The target is Mini-ribonuclease 3 from Lachnospiraceae.

Target sequence: MAEDLRESLAMQIPPLSLAYVGDSIYDFFIRDRLIRDFSGSLNKINSKKKDLVCAKAQSDIMEYYLEKELLTEEELSVYRRARNHKSQSRSKNSDIGDYRRATGFEAVLGYLHYQNEGERLQRLMEAGLSFLLEREEGK

Starting minibinder sequence: GKITMTFDAKTAILSIEFNGKKVSKKMSKEEALDFVFDFYDKYKSELKSATASYDEEKEIYTFIFEF

Computed backbone of the complex, before any changes:
Amino acid sequence: MAEDLRESLAMQIPPLSLAYVGDSIYDFFIRDRLIRDFSGSLNKINSKKKDLVCAKAQSDIMEYYLEKELLTEEELSVYRRARNHKSQSRSKNSDIGDYRRATGFEAVLGYLHYQNEGERLQRLMEAGLSFLLEREEGK
Amino acid sequence: GKITMTFDAKTAILSIEFNGKKVSKKMSKEEALDFVFDFYDKYKSELKSATASYDEEKEIYTFIFEF
Repeated sequence: MAEDLRESLAMQIPPLSLAYVGDSIYDFFIRDRLIRDFSGSLNKINSKKKDLVCAKAQSDIMEYYLEKELLTEEELSVYRRARNHKSQSRSKNSDIGDYRRATGFEAVLGYLHYQNEGERLQRLMEAGLSFLLEREEGK
Repeated sequence: GKITMTFDAKTAILSIEFNGKKVSKKMSKEEALDFVFDFYDKYKSELKSATASYDEEKEIYTFIFEF
């Protein structure tokens, strides 16, 4: 009963509202992690943050999660709802696929936040960051 | 001019020091980092330098801004 109600409440939150919250959660996570792991110029820290939080980066993380099957069926359902949400945004220089996958990524994070799955949320973000940093080291 | 901001994660206190004057306010880490980065974004074109560091043992963030 209580578990069913909790799942229903989080699933009732609109996908783009979940993504709105997830955007802030992920930005804070990256900002805090970069400060803790680096000492030095805020200019360089902020530049690296932008590279790690952009739509392309979030899309790449999401593709990594999907390839490695890291998401539960509930998380996949949230991702698909947000990714497939119709968008009226028109940017001549934007990759619409990246924006949709990034929106889905953010929605999963927002969903986990409202489910009180803080440990799962943290681990998923850490896995995504590790993926991006390891790829960067290979360059 | 030099502004030093420190956030003590154990006490949740952000302190700002400028010209020998110091003000402090209790706030969450999220609020403190939002304030610091908003300040940086607002003044970055006027700054000569801006640095961040973290003391893991004391759990203290330090930000130094020089104009």

All structures and outcomes described here are computed predictions, and none has been tested by experiment.

## Candidate 1: position 30

Substituting E to D at position 30, in the binder's first helix, gives a poorer predicted binder than the starting design, which remains the parent. E30 lies against the target's F28, whereas the D30 candidate cannot be placed on the target with confidence. Aspartate keeps the charge but is one methylene shorter, so it probably offers less nonpolar surface to the aromatic ring.

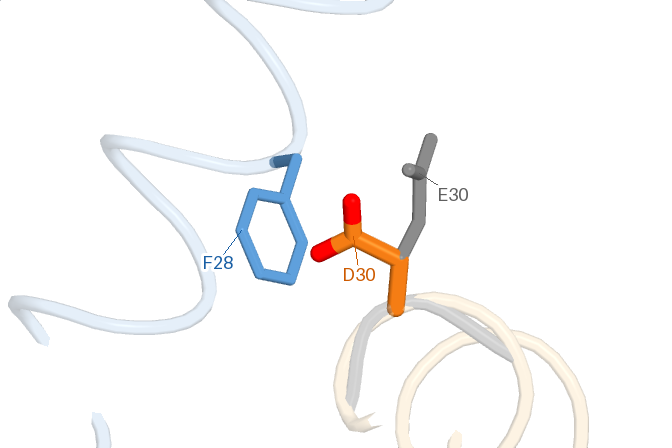
E to D at position 30 near target F28, overlaid on the parent's pose, with the old side chain in gray, the new one in orange and target residues in blue. Only one of the repeated predictions is pictured each time, with dashes for its possible hydrogen bonds; the description keeps to bonds found in a majority of the models.

## Candidate 2: position 37

With F to L at position 37, in the same helix, computed binding goes down sharply, and the parent is kept. F37 sits against the target's R31, I35 and L42, and no reliable complex emerges with leucine. Leucine is also hydrophobic, but it may lack the reach and flat face needed to span this patch.

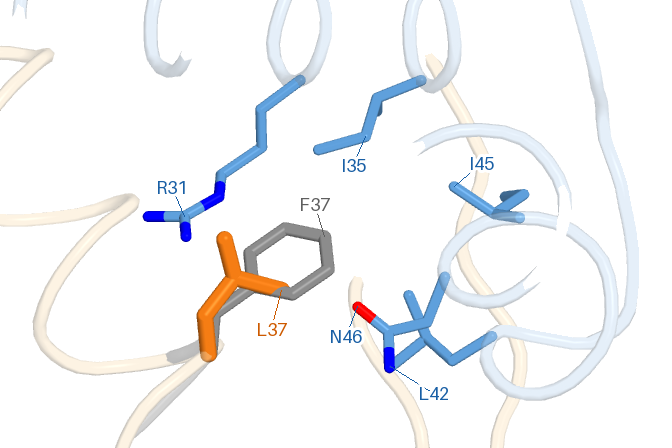
F to L at position 37, overlaid on the parent's pose, with target R31, I35 and L42.

## Candidate 3: position 33

The helix substitution L to F at position 33 ranks better, and this candidate becomes the parent. L33 contacts the target's F28, D32 and I35. F33 keeps these and also reaches R31, suggesting that the larger ring covers this face of the target helix more fully.

Elsewhere, binder A52 gains contact with target I35, and binder Y61 forms a hydrogen bond to target R36. The salt bridge from binder D34 to target R31 is lost.

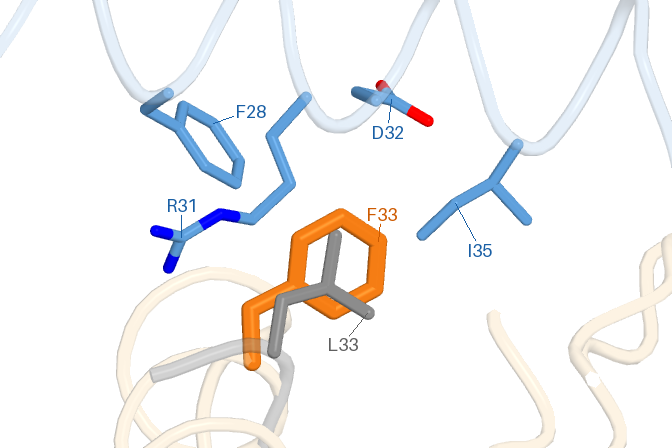
L to F at position 33, with target F28, R31, D32 and I35.

## Candidate 4: positions 21, 29, 30 and 46

Combining K to I at position 21, K to A at position 29, E to M at position 30 and E to Q at position 46 yields a much poorer predicted binder, which is discarded. Its placement on the target is uncertain.

In the parent, binder K21 and E46 make no persistent target contact. K29 and E30 both touch the target's F28, and K29 forms a salt bridge with target D32. Alanine cannot make that bridge, which is a plausible cost, although no substitution is tested separately here.

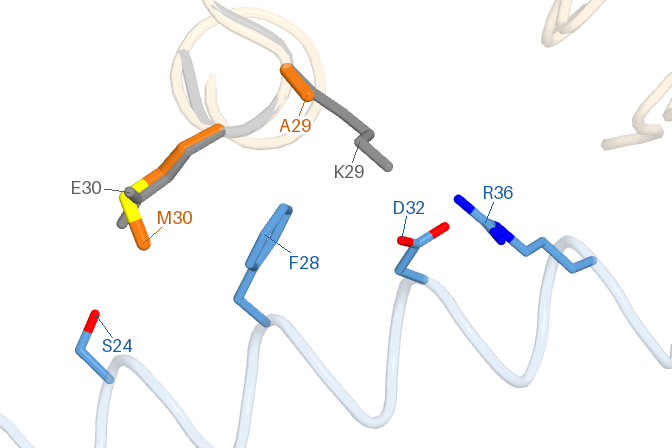
K to A at position 29 and E to M at position 30, overlaid on the parent's pose, with target S24, F28, D32 and R36.

## Candidate 5: positions 29, 30, 33 and 37

This candidate carries K to E at position 29, E to P at position 30, F to S at position 33 and F to Y at position 37. It ranks far worse, and the parent stands.

All of these helix residues touch the target in the parent, and the candidate has no dependable binding mode. Glutamate would put a negative charge beside the target's D32, proline may distort the helix, and serine removes the ring that covers target F28 and I35. Any of these could contribute.

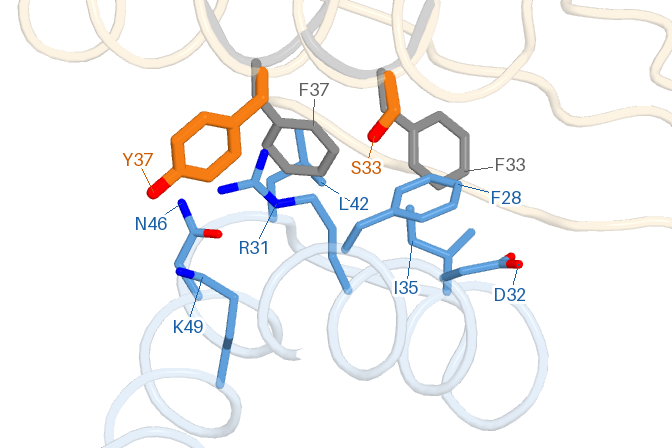
F to Y at position 37 and F to S at position 33, overlaid on the parent's pose, with target F28, R31, D32, I35 and L42.

## Candidate 6: positions 30, 33, 37 and 54

Computed binding goes down steeply with E to A at position 30, F to L at position 33, F to W at position 37 and Y to G at position 54. The parent is retained.

The complex is too uncertain to assign new contacts. Leucine at 33 reverses the gain of candidate 3, and tryptophan may be too bulky for the site between the target's R31, I35 and L42. Glycine removes the ring that rests on target R36 and may also weaken the binder's fourth strand.

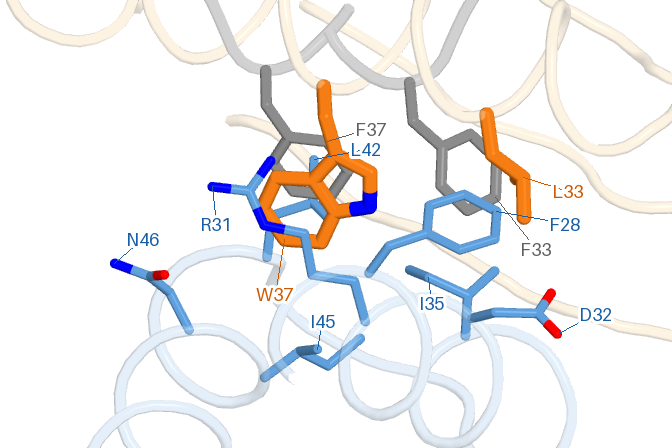
F to W at position 37 and F to L at position 33, with target F28, R31, I35 and L42.

## Candidate 7: position 63

F to W at position 63, in the binder's fifth strand, ranks far worse and is not kept. F63 lies against the target's I35, while the tryptophan candidate finds no well-defined position. The larger indole may crowd either this contact or the binder's own core.

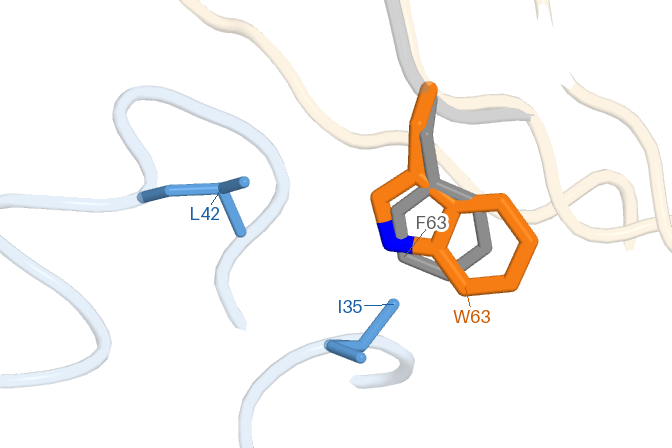
F to W at position 63, overlaid on the parent's pose, with target I35 and L42.

## Candidate 8: position 29

Changing K to Y at position 29 makes a poorer predicted binder, so lysine stays. K29 touches the target's F28 and pairs with D32, despite lying near the positive R36.

The candidate docks differently, with Y29 hydrogen bonding to the backbone of target N84 and resting against K86. This suggests that the lysine and its salt bridge help hold the original orientation.

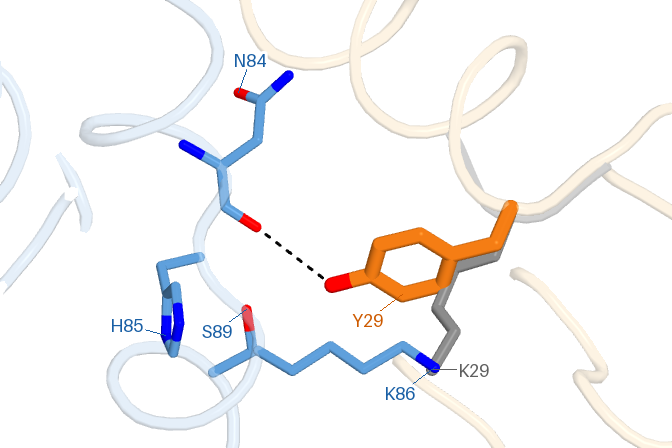
K to Y at position 29, with the parent laid onto the new pose and target N84, H85, K86 and S89 drawn.

## Candidate 9: positions 29, 30, 40 and 51

Together, K to F at position 29, E to A at position 30, Y to L at position 40 and T to I at position 51 rank worse, leaving the parent unchanged.

Binder F29 still meets the target's F28 but cannot pair with D32, and A30 only grazes F28. L40 keeps the contact with target L42 and adds N43, while I51 touches target G40 as threonine does. The losses at 29 and 30 are the likelier cause, though the group does not establish this.

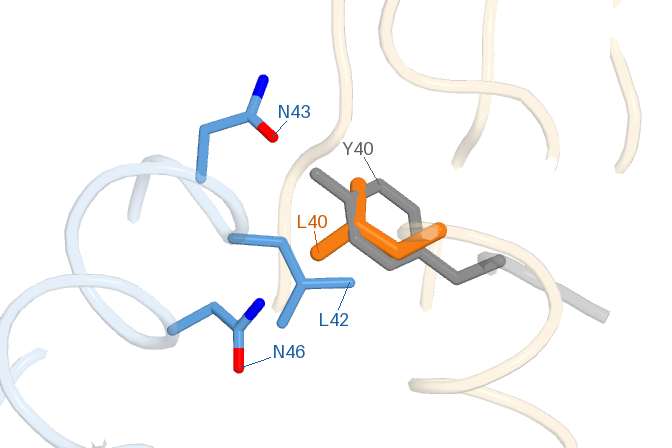
Y to L at position 40, with target L42, N43 and N46.

## Candidate 10: positions 29, 40, 52 and 53

With K to E at position 29, Y to V at position 40, A to V at position 52 and S to V at position 53, computed binding goes down, and the candidate is dropped.

The binder adopts another orientation, in which E29 has no lasting target contact. V40 and V52 meet the target's I96 instead of L42, and V53 brushes Q88. The backbone hydrogen bond from binder position 52 moves from target G40 to S89. These new contacts apparently do not compensate for the original ones.

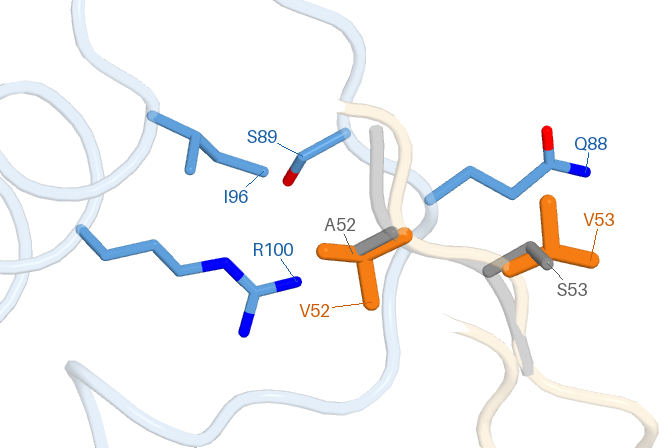
A to V at position 52 and S to V at position 53, with the parent laid onto the new pose and target Q88, S89, I96 and R100 drawn.

## Candidate 11: position 54

Y to H at position 54, in the fourth strand, produces a far poorer predicted binder, and tyrosine is retained. Y54 lies along the target's R36, but the histidine candidate has no reliable placement. A smaller, more polar ring is probably a weaker partner for the arginine side chain.

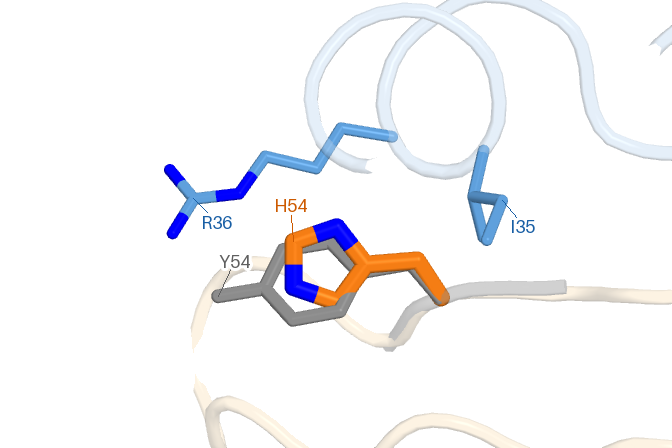
Y to H at position 54, overlaid on the parent's pose, with target I35 and R36.

## Candidate 12: positions 29, 33, 41 and 52

A candidate with K to Y at position 29, F to V at position 33, D to L at position 41 and A to Q at position 52 ranks far worse and is set aside.

Its complex is poorly defined. It gives up the lysine that pairs with the target's D32 and the broad ring at 33, while binder D41 has only a marginal contact with target N46 to lose. Binder A52 sits close against target I35 and L42, where a long polar glutamine may fit badly.

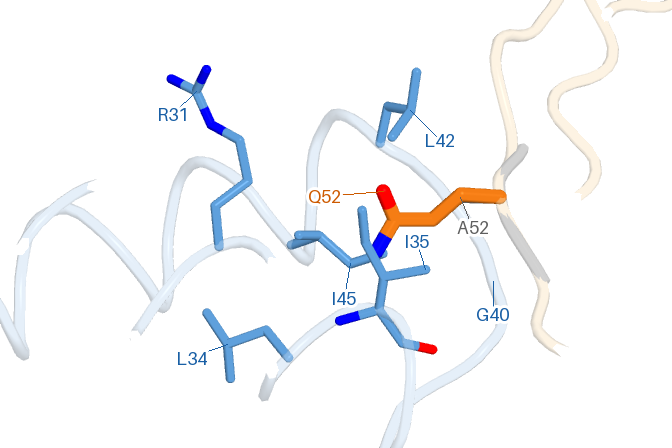
A to Q at position 52, overlaid on the parent's pose, with target I35, G40, L42 and I45.

## Candidate 13: position 61

Computed binding goes down markedly with Y to L at position 61, in the fifth strand, so the parent is kept. Y61 lies against the target's I35 and R36 and hydrogen bonds to D32 and R36. Leucine has neither the ring nor the hydroxyl, which may explain why the candidate cannot be docked with confidence.

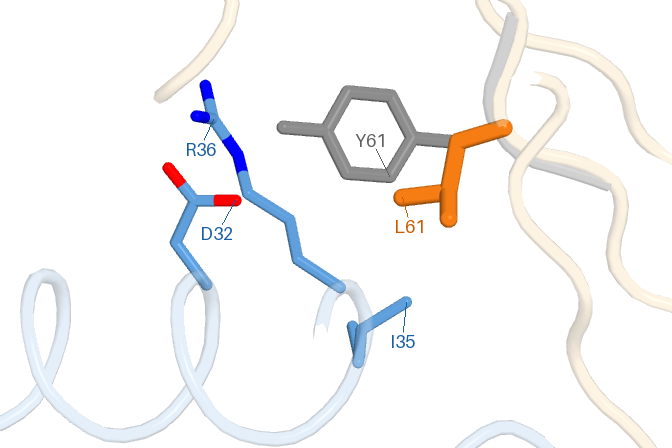
Y to L at position 61, overlaid on the parent's pose, with target D32, I35 and R36.

## Candidate 14: positions 29, 52, 54 and 61

The set K to V at position 29, A to L at position 52, Y to W at position 54 and Y to E at position 61 gives a poorer predicted binder and is not carried forward.

No dependable complex is obtained. The set removes both the salt bridge and the hydrogen bond to the target's D32, and it adds bulk near target I35 and R36. The individual effects cannot be separated.

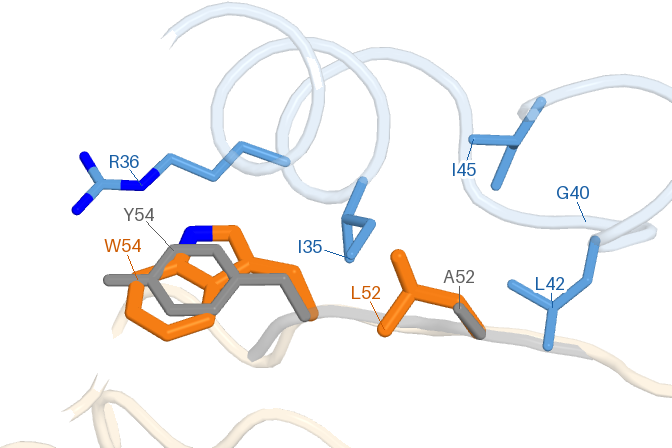
A to L at position 52 and Y to W at position 54, overlaid on the parent's pose, with target I35, R36, G40 and L42.

## Candidate 15: positions 33, 40, 51 and 61

F to H at position 33, Y to I at position 40, T to Y at position 51 and Y to Q at position 61 together rank far worse. The parent remains.

The binding mode is again uncertain. Polar side chains replace the rings at binder positions 33 and 61, both of which contact the target's I35, probably weakening that hydrophobic contact. The changes beside target L42 and G40 may also matter.

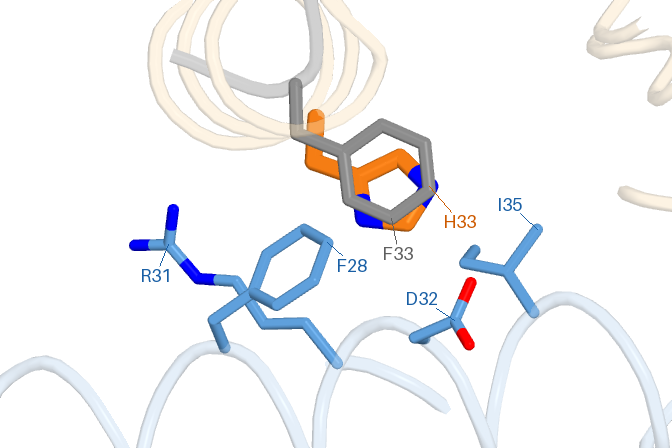
F to H at position 33, with target F28, R31, D32 and I35.

## Candidate 16: position 56

With E to R at position 56, in a binder loop, computed binding goes up substantially, and this candidate becomes the parent. E56 has no persistent target contact. R56 only lightly touches the target's R36 and D37, and binder Y61 loses its hydrogen bond to R36.

These contacts do not explain so large a gain. One possibility is that reversing the charge turns repulsion from target D37 into attraction.

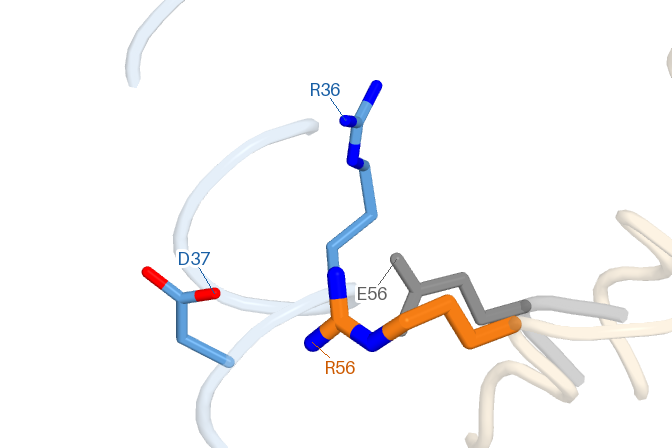
E to R at position 56, with target R36 and D37.

## Candidate 17: positions 30, 40, 50 and 59

Combining E to Q at position 30, Y to F at position 40, A to P at position 50 and E to D at position 59 gives a better predicted binder. The whole set passes into the new parent.

Binder Q30 keeps the contact with the target's F28 and adds a hydrogen bond to S24. F40 extends from target L42 to N43 and N46. P50 preserves alanine's contact and backbone hydrogen bond with target L42, and may stiffen its loop. D59 forms a salt bridge with target R36, where E59 has no steady partner.

Elsewhere, binder D34 regains its salt bridge with target R31, and binder Y54 hydrogen bonds to target R36 and, through the backbone, to S39. Binder Y61 no longer rests against R36. The gain cannot be assigned to any one substitution.

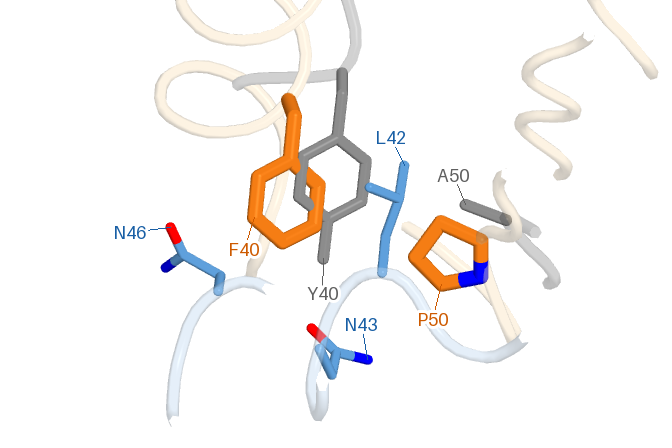
A to P at position 50 and Y to F at position 40, with target L42, N43 and N46.

## Candidate 18: position 37

The substitution F to Y at position 37 ranks worse, and phenylalanine is retained. F37 contacts the target's R31, I35 and L42, whereas Y37 keeps only R31. The added hydroxyl probably shifts the ring away from the hydrophobic residues. Together with candidate 2, this points to a site that is selective for both shape and polarity.

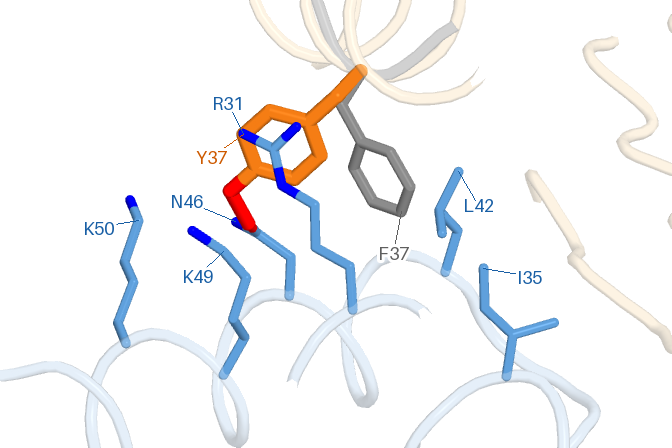
F to Y at position 37, with target R31, I35, L42 and N46.

## Candidate 19: position 40

F to Y at position 40 leaves computed binding essentially unchanged, and the parent keeps F40. Both rings contact the target's L42, N43 and N46. Tyrosine adds a hydrogen bond to N43, and binder P50 also gains contact with that residue. The hydroxyl appears to be tolerated without net benefit, perhaps because the new bond merely replaces one to water.

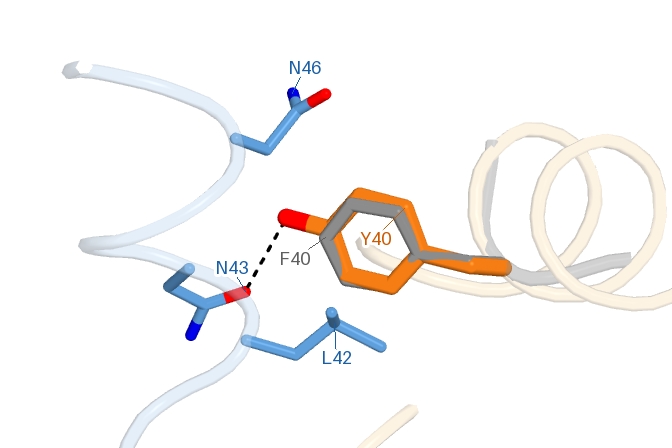
F to Y at position 40, with target L42, N43 and N46.

## Final design and target preferences

The best design is candidate 17, which ranks far better than the start and has a confidently predicted interface. It carries F33 from candidate 3 and R56 from candidate 16, together with Q30, F40, P50 and D59.

Final sequence: GKITMTFDAKTAILSIEFNGKKVSKKMSKQEAFDFVFDFFDKYKSELKSPTASYDREKDIYTFIFEF

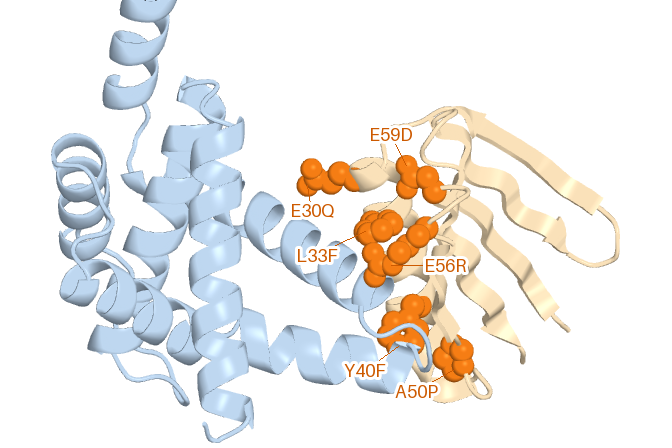
The final complex, with the target in pale blue, the binder in pale orange and side chains that differ from the start as orange spheres.

The predictions favor aromatic coverage of the target's F28, R31, I35 and L42. Phenylalanine is the best residue tried at binder positions 33, 37 and 63, and F65 adds contact with target L42. Position 40 accepts either phenylalanine or tyrosine. Tyrosine is preferred at 54 and 61, where it combines contact with target I35 and hydrogen bonding to R36. Binder P50 and A52 make backbone hydrogen bonds to target L42 and G40, and the larger residues tried at 52 occur only in groups that rank worse.

Around this core, the predictions favor complementary charges: binder K29 with target D32, D34 with R31, D59 with R36, and R56 with D37. The last pair forms a salt bridge in the final model, where R56 also hydrogen bonds to the backbone of target R36. Glutamine at binder position 30 reaches both S24 and F28 on the target, although it and D59 are tested only within a group.

The changes to avoid, by these predictions, are removing the lysine at 29, shortening position 30 to aspartate, and replacing the rings at 33, 37, 54 or 61 with smaller side chains. Extra size is not always helpful either, since tyrosine at 37 and tryptophan at 63 both give poorer predicted binders.